# Side chains at the interface: a minibinder for a Malvaceae bZIP protein

A methionine sat at the heart of our site, on a helical surface where leucines and a phenylalanine lay between polar and charged residues. It belonged to the target, a BZIP domain-containing protein from Malvaceae.

The target sequence: MPSNALKAEAETEASHLPRHKKRRLRNLNCGMKKLRVKMEEINEKQKNIREVQGELREKIEAIDLECEQLREETMMVRQQSVNTQIRLALMFQILKARQNHDFAQASHLTSALRELIARK

The starting binder, 64 residues long: MSLLELSNALDEAVSELFEIVIESKDADESKRRLKEAIENAGPTAAGEFLKIHAQFGIDFIENN

This is the structural model for those sequences.
């Protein structure tokens, strides 16, 4: 209602004006319409950018989750590597004890190690 | 092959070497079974790891 009244009022004023003032008023109205179309285009582009930013945010969060999972997996591999090295060292201690005829020590180490492996 | 999969394969190789050492009653049996494990080891990274450490065990027995 207000926009219709404003348009009708402008057209009534134009009917009273000389020809050059009539054209100037139409040019201003055309420029305002072009501005509104441009503003709508900018608003639509801004909406598109927000959607892309949302998609990127989701991808970043997924990458962060993958990085956390990789870090946990790396920690597990590091722990297993340490345990492997410890078992290798214990294996050589058993061989050394047998070579030195210390069979009580070798039996003790063997029993401790079987228990350690079984808990695994 | 992932790092975890490789780590598991190396752990199995070490476990095989352990069973040989634990089950062997003397150094001669240990050497015999370690040599057999070397012969049966595959061309994989875990197989090469097993060969290296089995041979080191044999050398340790022979030199001490």
């Amino acid at each position: 209602m207000p926009s219709n009244a404003l348009k009708a009022e402008a057209e009534t004023e134009a009917s009273h004006l000389p020809r050059h003032k009539k054209r100037r008023l139409r040019n201003l109205n055309c420029g305002m319409k072009k501005l509104r179309v441009k503003m709508e285009e900018i608003n639509e582009k801004q909406k598109n950018i927000r959607e892309v930013q949302g998609e990127l945010r989701e991808k970043i969060e997924a990458i962060d989750l993958e990085c956390e999972q990789l870090r946990e997996e790396t920690m597990m591999v590091r722990q297993q590597s340490v345990n492997t090295q410890i078992r290798l060292a214990l294996m050589f201690q058993i061989l050394k004890a047998r070579q030195n005829h210390d069979f009580a020590q070798a039996s003790h180490l063997t029993s401790a190690l079987r228990e350690l492996i079984a808990r695994k | 092959m992932s790092l975890l999969e490789l780590s598991n394969a190396l752990d199995e190789a070490v476990s095989e070497l352990f069973e040989i050492v634990i089950e062997s009653k003397d150094a001669d049996e240990s050497k015999r079974r370690l040599k057999e494990a070397i012969e049966n080891a595959g061309p994989t990274a875990a197989g090469e790891f097993l060969k290296i450490h089995a041979q080191f065990g044999i050398d340790f027995i022979e030199n001490n």

Every structure and outcome here came from a computer prediction, and nothing was measured.

At the start, the binder's first helix ran along the target from Glu73 to Arg98 and reached across to Leu113 and Ile117. Its third helix faced target Leu88, Phe92 and Leu95. As we go, residues numbered up to 64 are the binder's, and higher numbers are the target's. Each round mutated the best design so far, which we'll call the reference.

## Round 1: Leu3 to Met, Gly57 to Phe

With Leu3 to Met and Gly57 to Phe, predicted affinity rose sharply. Glycine, in the third helix, had only grazed target Phe92 and Leu95, whereas the new ring nestled against both, plus Leu88 and Met91. Position 3 stayed at the fringe of Val77. Covering the hydrophobic patch was the likelier cause, though the mutations came together. Both entered the reference.

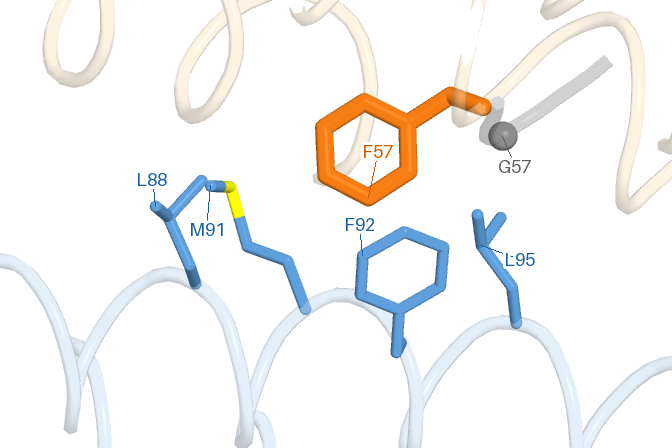
Gly57 to Phe, old residue in gray and new in orange, with target Leu88, Met91, Phe92 and Leu95 in blue. The close-ups each come from a single predicted structure, whose polar contacts are dashed; the text goes by what most predictions agree on, which may be fewer bonds.

## Round 2: His53 to Ile

His53 to Ile weakened the modelled interaction and was dropped. The histidine, in the third helix, had rested against target Leu88, which isoleucine scarcely reached. Even beside a leucine, shape apparently mattered more than added hydrophobicity.

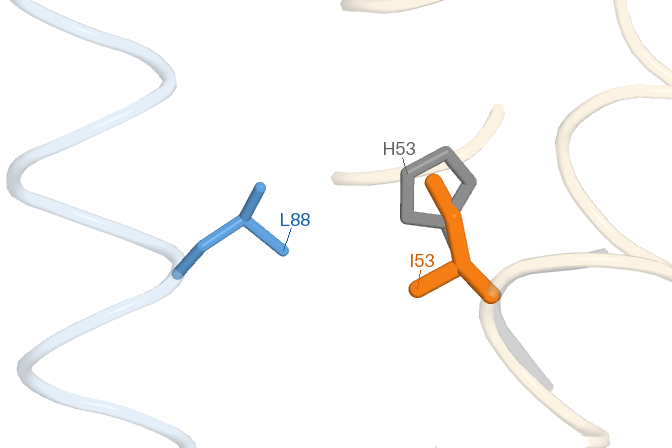
His53 to Ile, beside target Leu88.

## Round 3: Leu34 to Phe

Leu34 to Phe left predicted affinity about level, so the reference stood. From the second helix, leucine had made no lasting contact, and phenylalanine just brushed target Leu95. Elsewhere, gains at Met91 and Phe92 may have been offset by losses around Val77, Gln80 and Thr84.

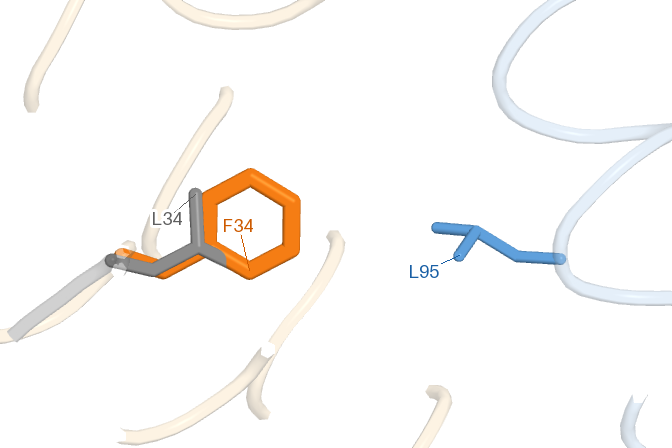
Leu34 to Phe, near target Leu95.

## Round 4: Leu17 to Tyr, Ser24 to Ala, Phe60 to Arg

Leu17 to Tyr, Ser24 to Ala and Phe60 to Arg made the design far less likely to bind, by the model, and none was kept. In the reference, Leu17 had skimmed target Met91, Ser24 had a backbone hydrogen bond with Arg98, and Phe60 lay against Phe92, Leu95 and Lys96. The variant could not be placed reliably, so its contacts could not identify a culprit.

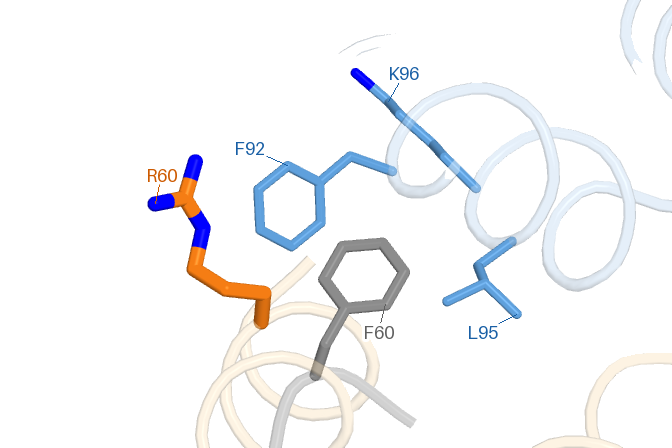
Phe60 to Arg, with target Phe92, Leu95 and Lys96.

## Round 5: Gly42 to Lys, Phe56 to Met, Phe57 to Leu

Predicted affinity fell with Gly42 to Lys, Phe56 to Met and Phe57 to Leu, leaving the reference in place. Position 42, in a loop, never engaged the target steadily, and Met56 sat more snugly against Phe92. Leu57 held Phe92 and Leu95 but let go of Leu88 and Met91. That shorter reach may have contributed, as may hydrogen bonds lost elsewhere to Gln80 and Arg98.

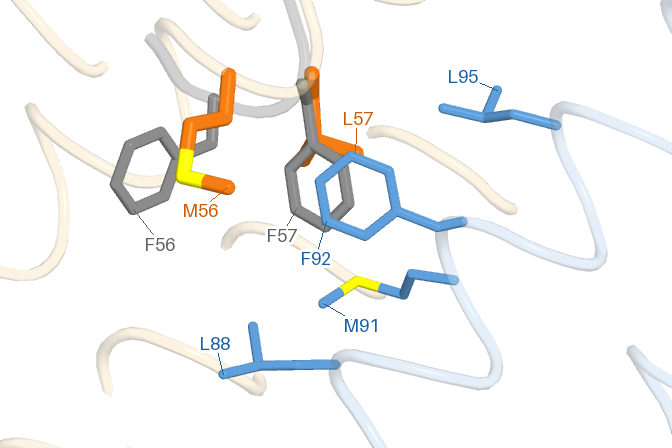
Phe57 to Leu and Phe56 to Met, facing target Leu88, Met91, Phe92 and Leu95.

## Round 6: Val21 to Asn

Val21 to Asn was expected to give a much weaker binder and was discarded. Late in the first helix, valine had leaned on target Leu95 and made a backbone hydrogen bond with Arg98. With asparagine, no trustworthy arrangement emerged. The two are similar in size, so the likely cost was putting a polar amide in a greasy spot.

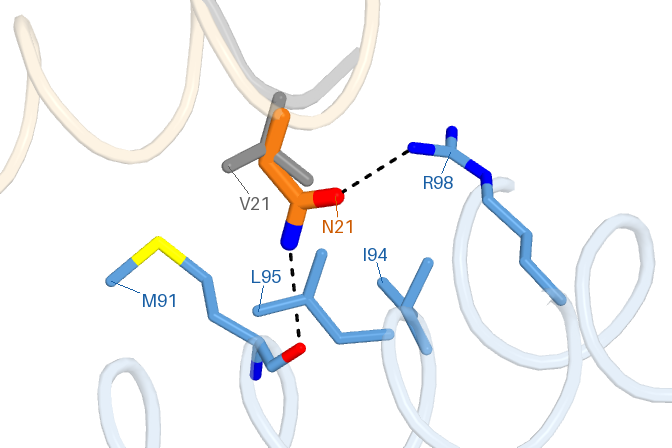
Val21 to Asn, among target Met91, Ile94, Leu95 and Arg98.

## Round 7: Phe56 to Trp

Phe56 to Trp made little difference to the modelled interaction, and phenylalanine stayed. Either ring only grazed target Phe92, so the extra bulk seemed to find nothing more to cover.

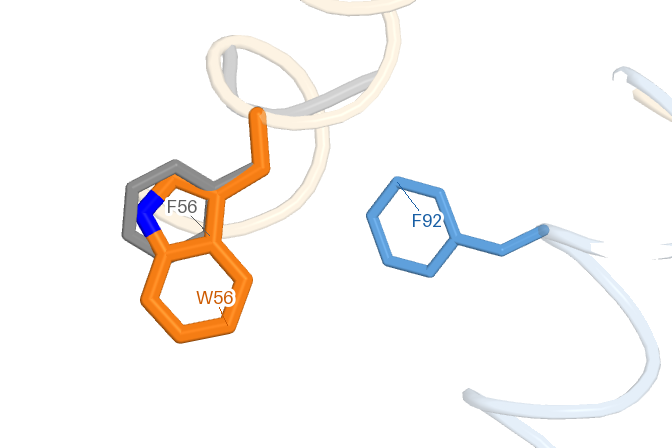
Phe56 to Trp, next to target Phe92.

## Round 8: Asn64 to Leu

After Asn64 to Leu, predicted affinity held steady, and so did the reference. At the binder's tail, leucine met target Gln99 more fully than asparagine had. Meanwhile Ile61 gained contact with Leu95 but lost its backbone hydrogen bond with Gln99, perhaps an even trade.

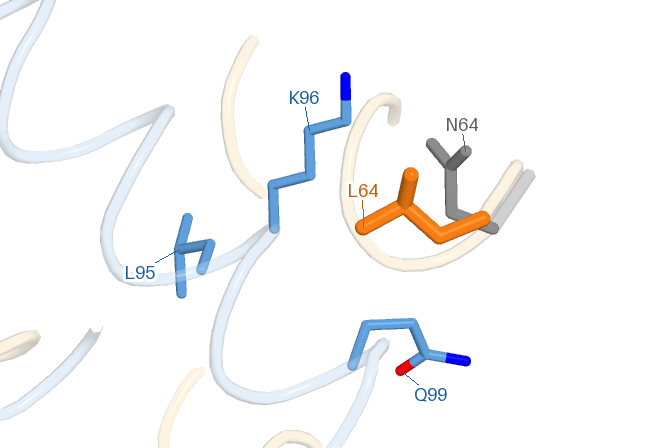
Asn64 to Leu, with target Leu95, Lys96 and Gln99.

## Round 9: Phe18 to Met

Phe18 to Met strengthened the modelled interaction and joined the reference. From the first helix, the ring had touched target Met91, Leu113, Arg114 and Ile117. Methionine exchanged Arg114 for Arg87, and neighboring Ile22 now reached Leu113. A flexible chain plausibly fitted between these target segments more comfortably than a rigid ring.

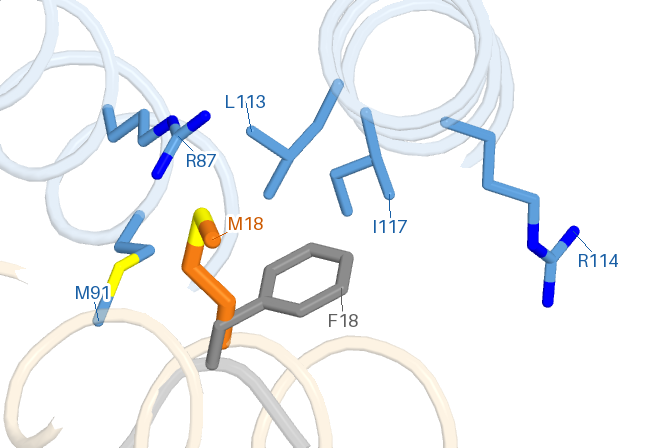
Phe18 to Met, amid target Arg87, Met91, Leu113, Arg114 and Ile117.

## Round 10: Asp11 to Tyr, Met18 to Ile

Asp11 to Tyr and Met18 to Ile sent predicted affinity steeply down, and neither survived. Aspartate, in the first helix, had formed salt bridges with target Arg87 and Lys120. Tyrosine touched both and hydrogen-bonded to Arg87, but offered no negative charge. Ile18, for its part, lost Ile117. The missing salt bridges were a reasonable suspect, though neither mutation was tested alone.

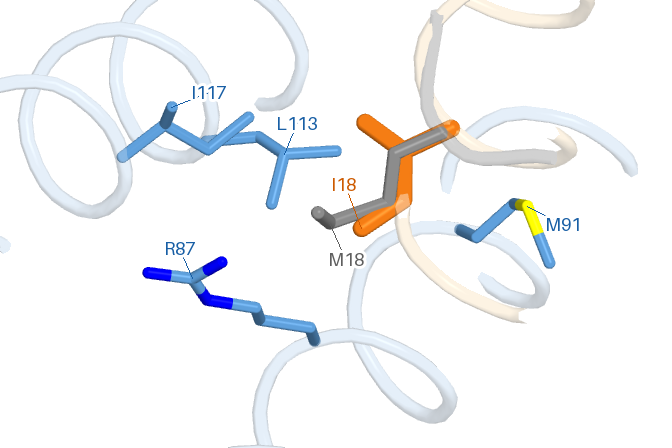
Met18 to Ile, with target Arg87, Met91, Leu113 and Ile117.

## Round 11: Leu10 to Glu, Ile22 to Val, Phe60 to Lys

Together, Leu10 to Glu, Ile22 to Val and Phe60 to Lys were expected to make a stronger binder, and all three went forward. Glu10 kept leucine's contact with target Thr84. Val22 held Leu113 and Arg114 while trading Thr110 for Ile117, and Lys60 retained only Phe92.

Elsewhere, Ser15 gained a hydrogen bond to Lys120, Leu17 met Met91, and Val21 met Leu113. Perhaps the smaller valine let the first helix settle closer, but the credit belonged to the trio.

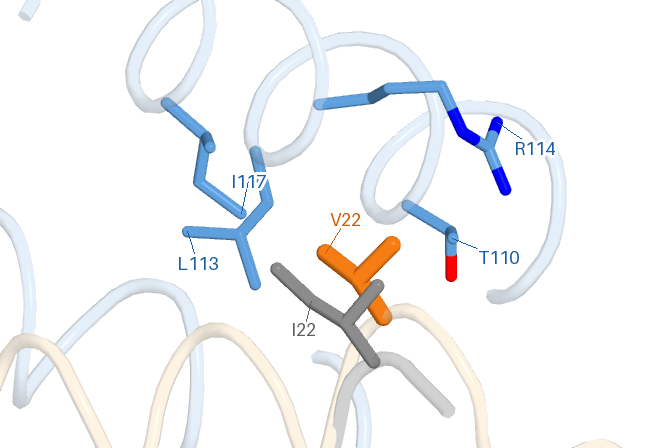
Ile22 to Val, against target Thr110, Leu113, Arg114 and Ile117.

## Round 12: Met18 to Ala, Phe57 to Leu, Lys60 to Phe

Met18 to Ala, Phe57 to Leu and Lys60 to Phe left the design about as likely to bind, by the model, and were not adopted. Ala18 lost target Arg87 and Leu57 lost Leu88, while Phe60 regained Leu95 and Lys96. Gains may have balanced losses. Notice, too, that both smaller residues still reached Met91, which Leu57 had not done in round 5.

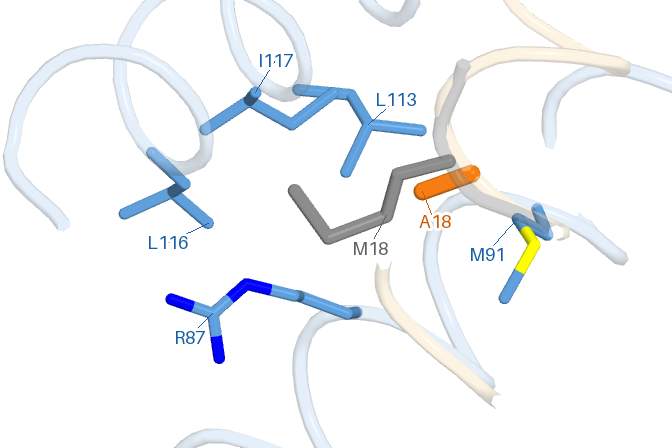
Met18 to Ala, with target Arg87, Met91, Leu113, Leu116 and Ile117.

## Round 13: Asn8 to Gln, Glu19 to Arg, Val22 to Phe

With Asn8 to Gln, Glu19 to Arg and Val22 to Phe, the modelled interaction became far weaker, and the reference stood. Asn8 had hydrogen-bonded to target Gln80, Glu19 had touched Ile117, and Val22 had sat among Leu113, Arg114 and Ile117. Crowding by the ring, or repulsion between Arg19 and Arg114, remained guesses, because the variant's placement was uncertain.

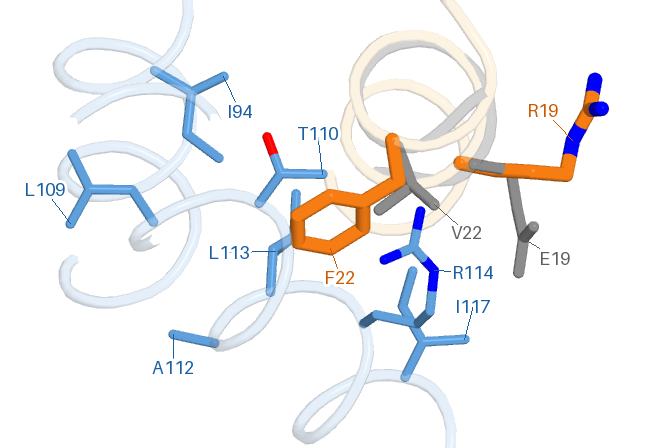
Val22 to Phe and Glu19 to Arg, overlaid on the earlier design's pose, near target Thr110, Leu113, Arg114 and Ile117.

## Round 14: Glu19 to Tyr

Glu19 to Tyr hardly moved predicted affinity, and glutamate remained. Both side chains lay against target Ile117, suggesting that this first-helix position did not depend on a negative charge.

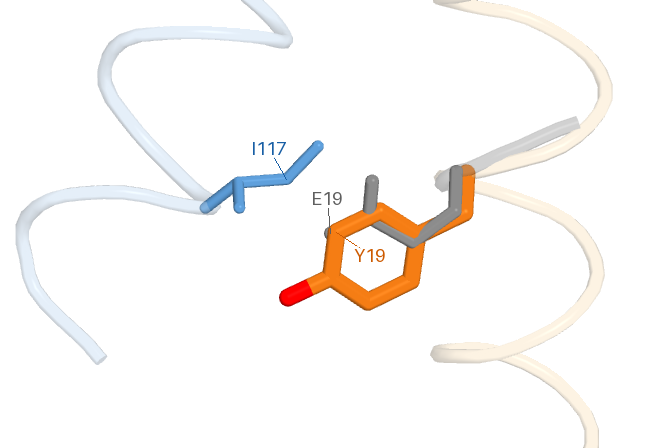
Glu19 to Tyr, beside target Ile117.

## Round 15: Ser7 to Ala, Val22 to Ile

Ser7 to Ala with Val22 to Ile lowered predicted affinity, so both were set aside. Alanine still touched target Val77 and Gln80, but serine's hydrogen bonding to Gln80 vanished, as did that of Asn8. Ile22 shifted from Ile117 back to Thr110. Either end of the first helix could have been responsible.

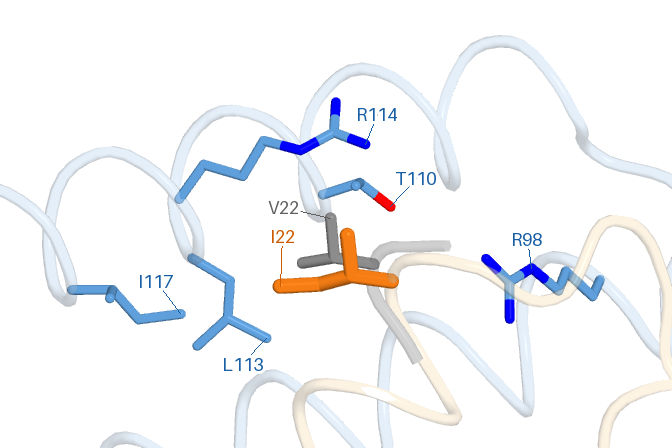
Val22 to Ile, with target Arg98, Thr110, Leu113, Arg114 and Ile117.

## Round 16: Met3 to Leu, Glu19 to Lys, Phe57 to Asp

Met3 to Leu, Glu19 to Lys and Phe57 to Asp were expected to yield a weaker binder, and went no further. Leu3 and Lys19 loosened their hold on target Val77 and Ile117, respectively. Asp57 kept Phe92 but gave up Leu88, Met91 and Leu95. A short, charged side chain probably suited that hydrophobic patch poorly, although its effect was not isolated.

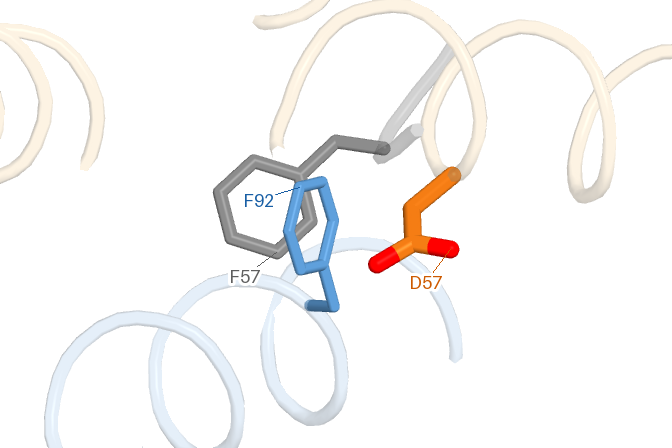
Phe57 to Asp near target Phe92, with the old binder overlaid on the new pose.

## Round 17: Ser2 to Ala, Asn8 to Tyr, Glu19 to Asp

Ser2 to Ala, Asn8 to Tyr and Glu19 to Asp made binding less likely, by the model, and were dropped. Position 2 lost its faint touch on target Glu73, Tyr8 gave up the hydrogen bond to Gln80, and the shorter Asp19 scarcely reached Ile117. Leu4 and Ser7 also lost contacts, suggesting that the start of the first helix had loosened.

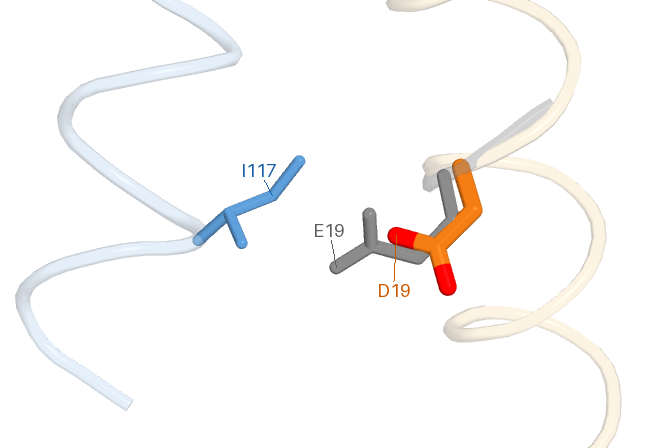
Glu19 to Asp, beside target Ile117.

## The combined mutations: Leu3 to Met, Leu10 to Glu, Phe18 to Met, Ile22 to Val, Gly57 to Phe, Phe60 to Lys

The best design overall carried the mutations of rounds 1, 9 and 11, and its predicted affinity was far above that of the start.

Its sequence: MSMLELSNAEDEAVSELMEIVVESKDADESKRRLKEAIENAGPTAAGEFLKIHAQFFIDKIENN

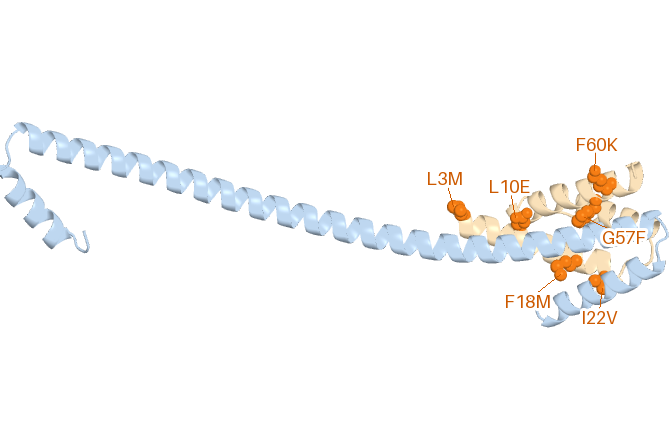
The whole final complex, target in pale blue and binder in pale orange, with side chains that differ from the start as orange spheres.

So what did this target want? The predictions favored hydrophobic cover around its Met91. On the binder, that meant phenylalanine at 57, spanning Leu88 to Leu95, and valine at 21. Methionine beat phenylalanine at 18, although alanine there and leucine at 57 were tolerated in one combination. Beside target Leu113 and Ile117, the favored designs had a compact valine at 22, always tested alongside other mutations.

Around that core, the predictions favored keeping polar partners: Ser7 and Asn8 for target Gln80, and a negative Asp11 near Arg87 and Lys120, again inferred from grouped mutations. Histidine suited position 53 better than isoleucine, while larger or greasier residues at 19, 34, 56 and 64 added nothing clear. The plainest thing to avoid was a polar residue such as asparagine at 21, followed, less certainly, by a negative charge at 57 and bulky rings at 8, 11 or 22.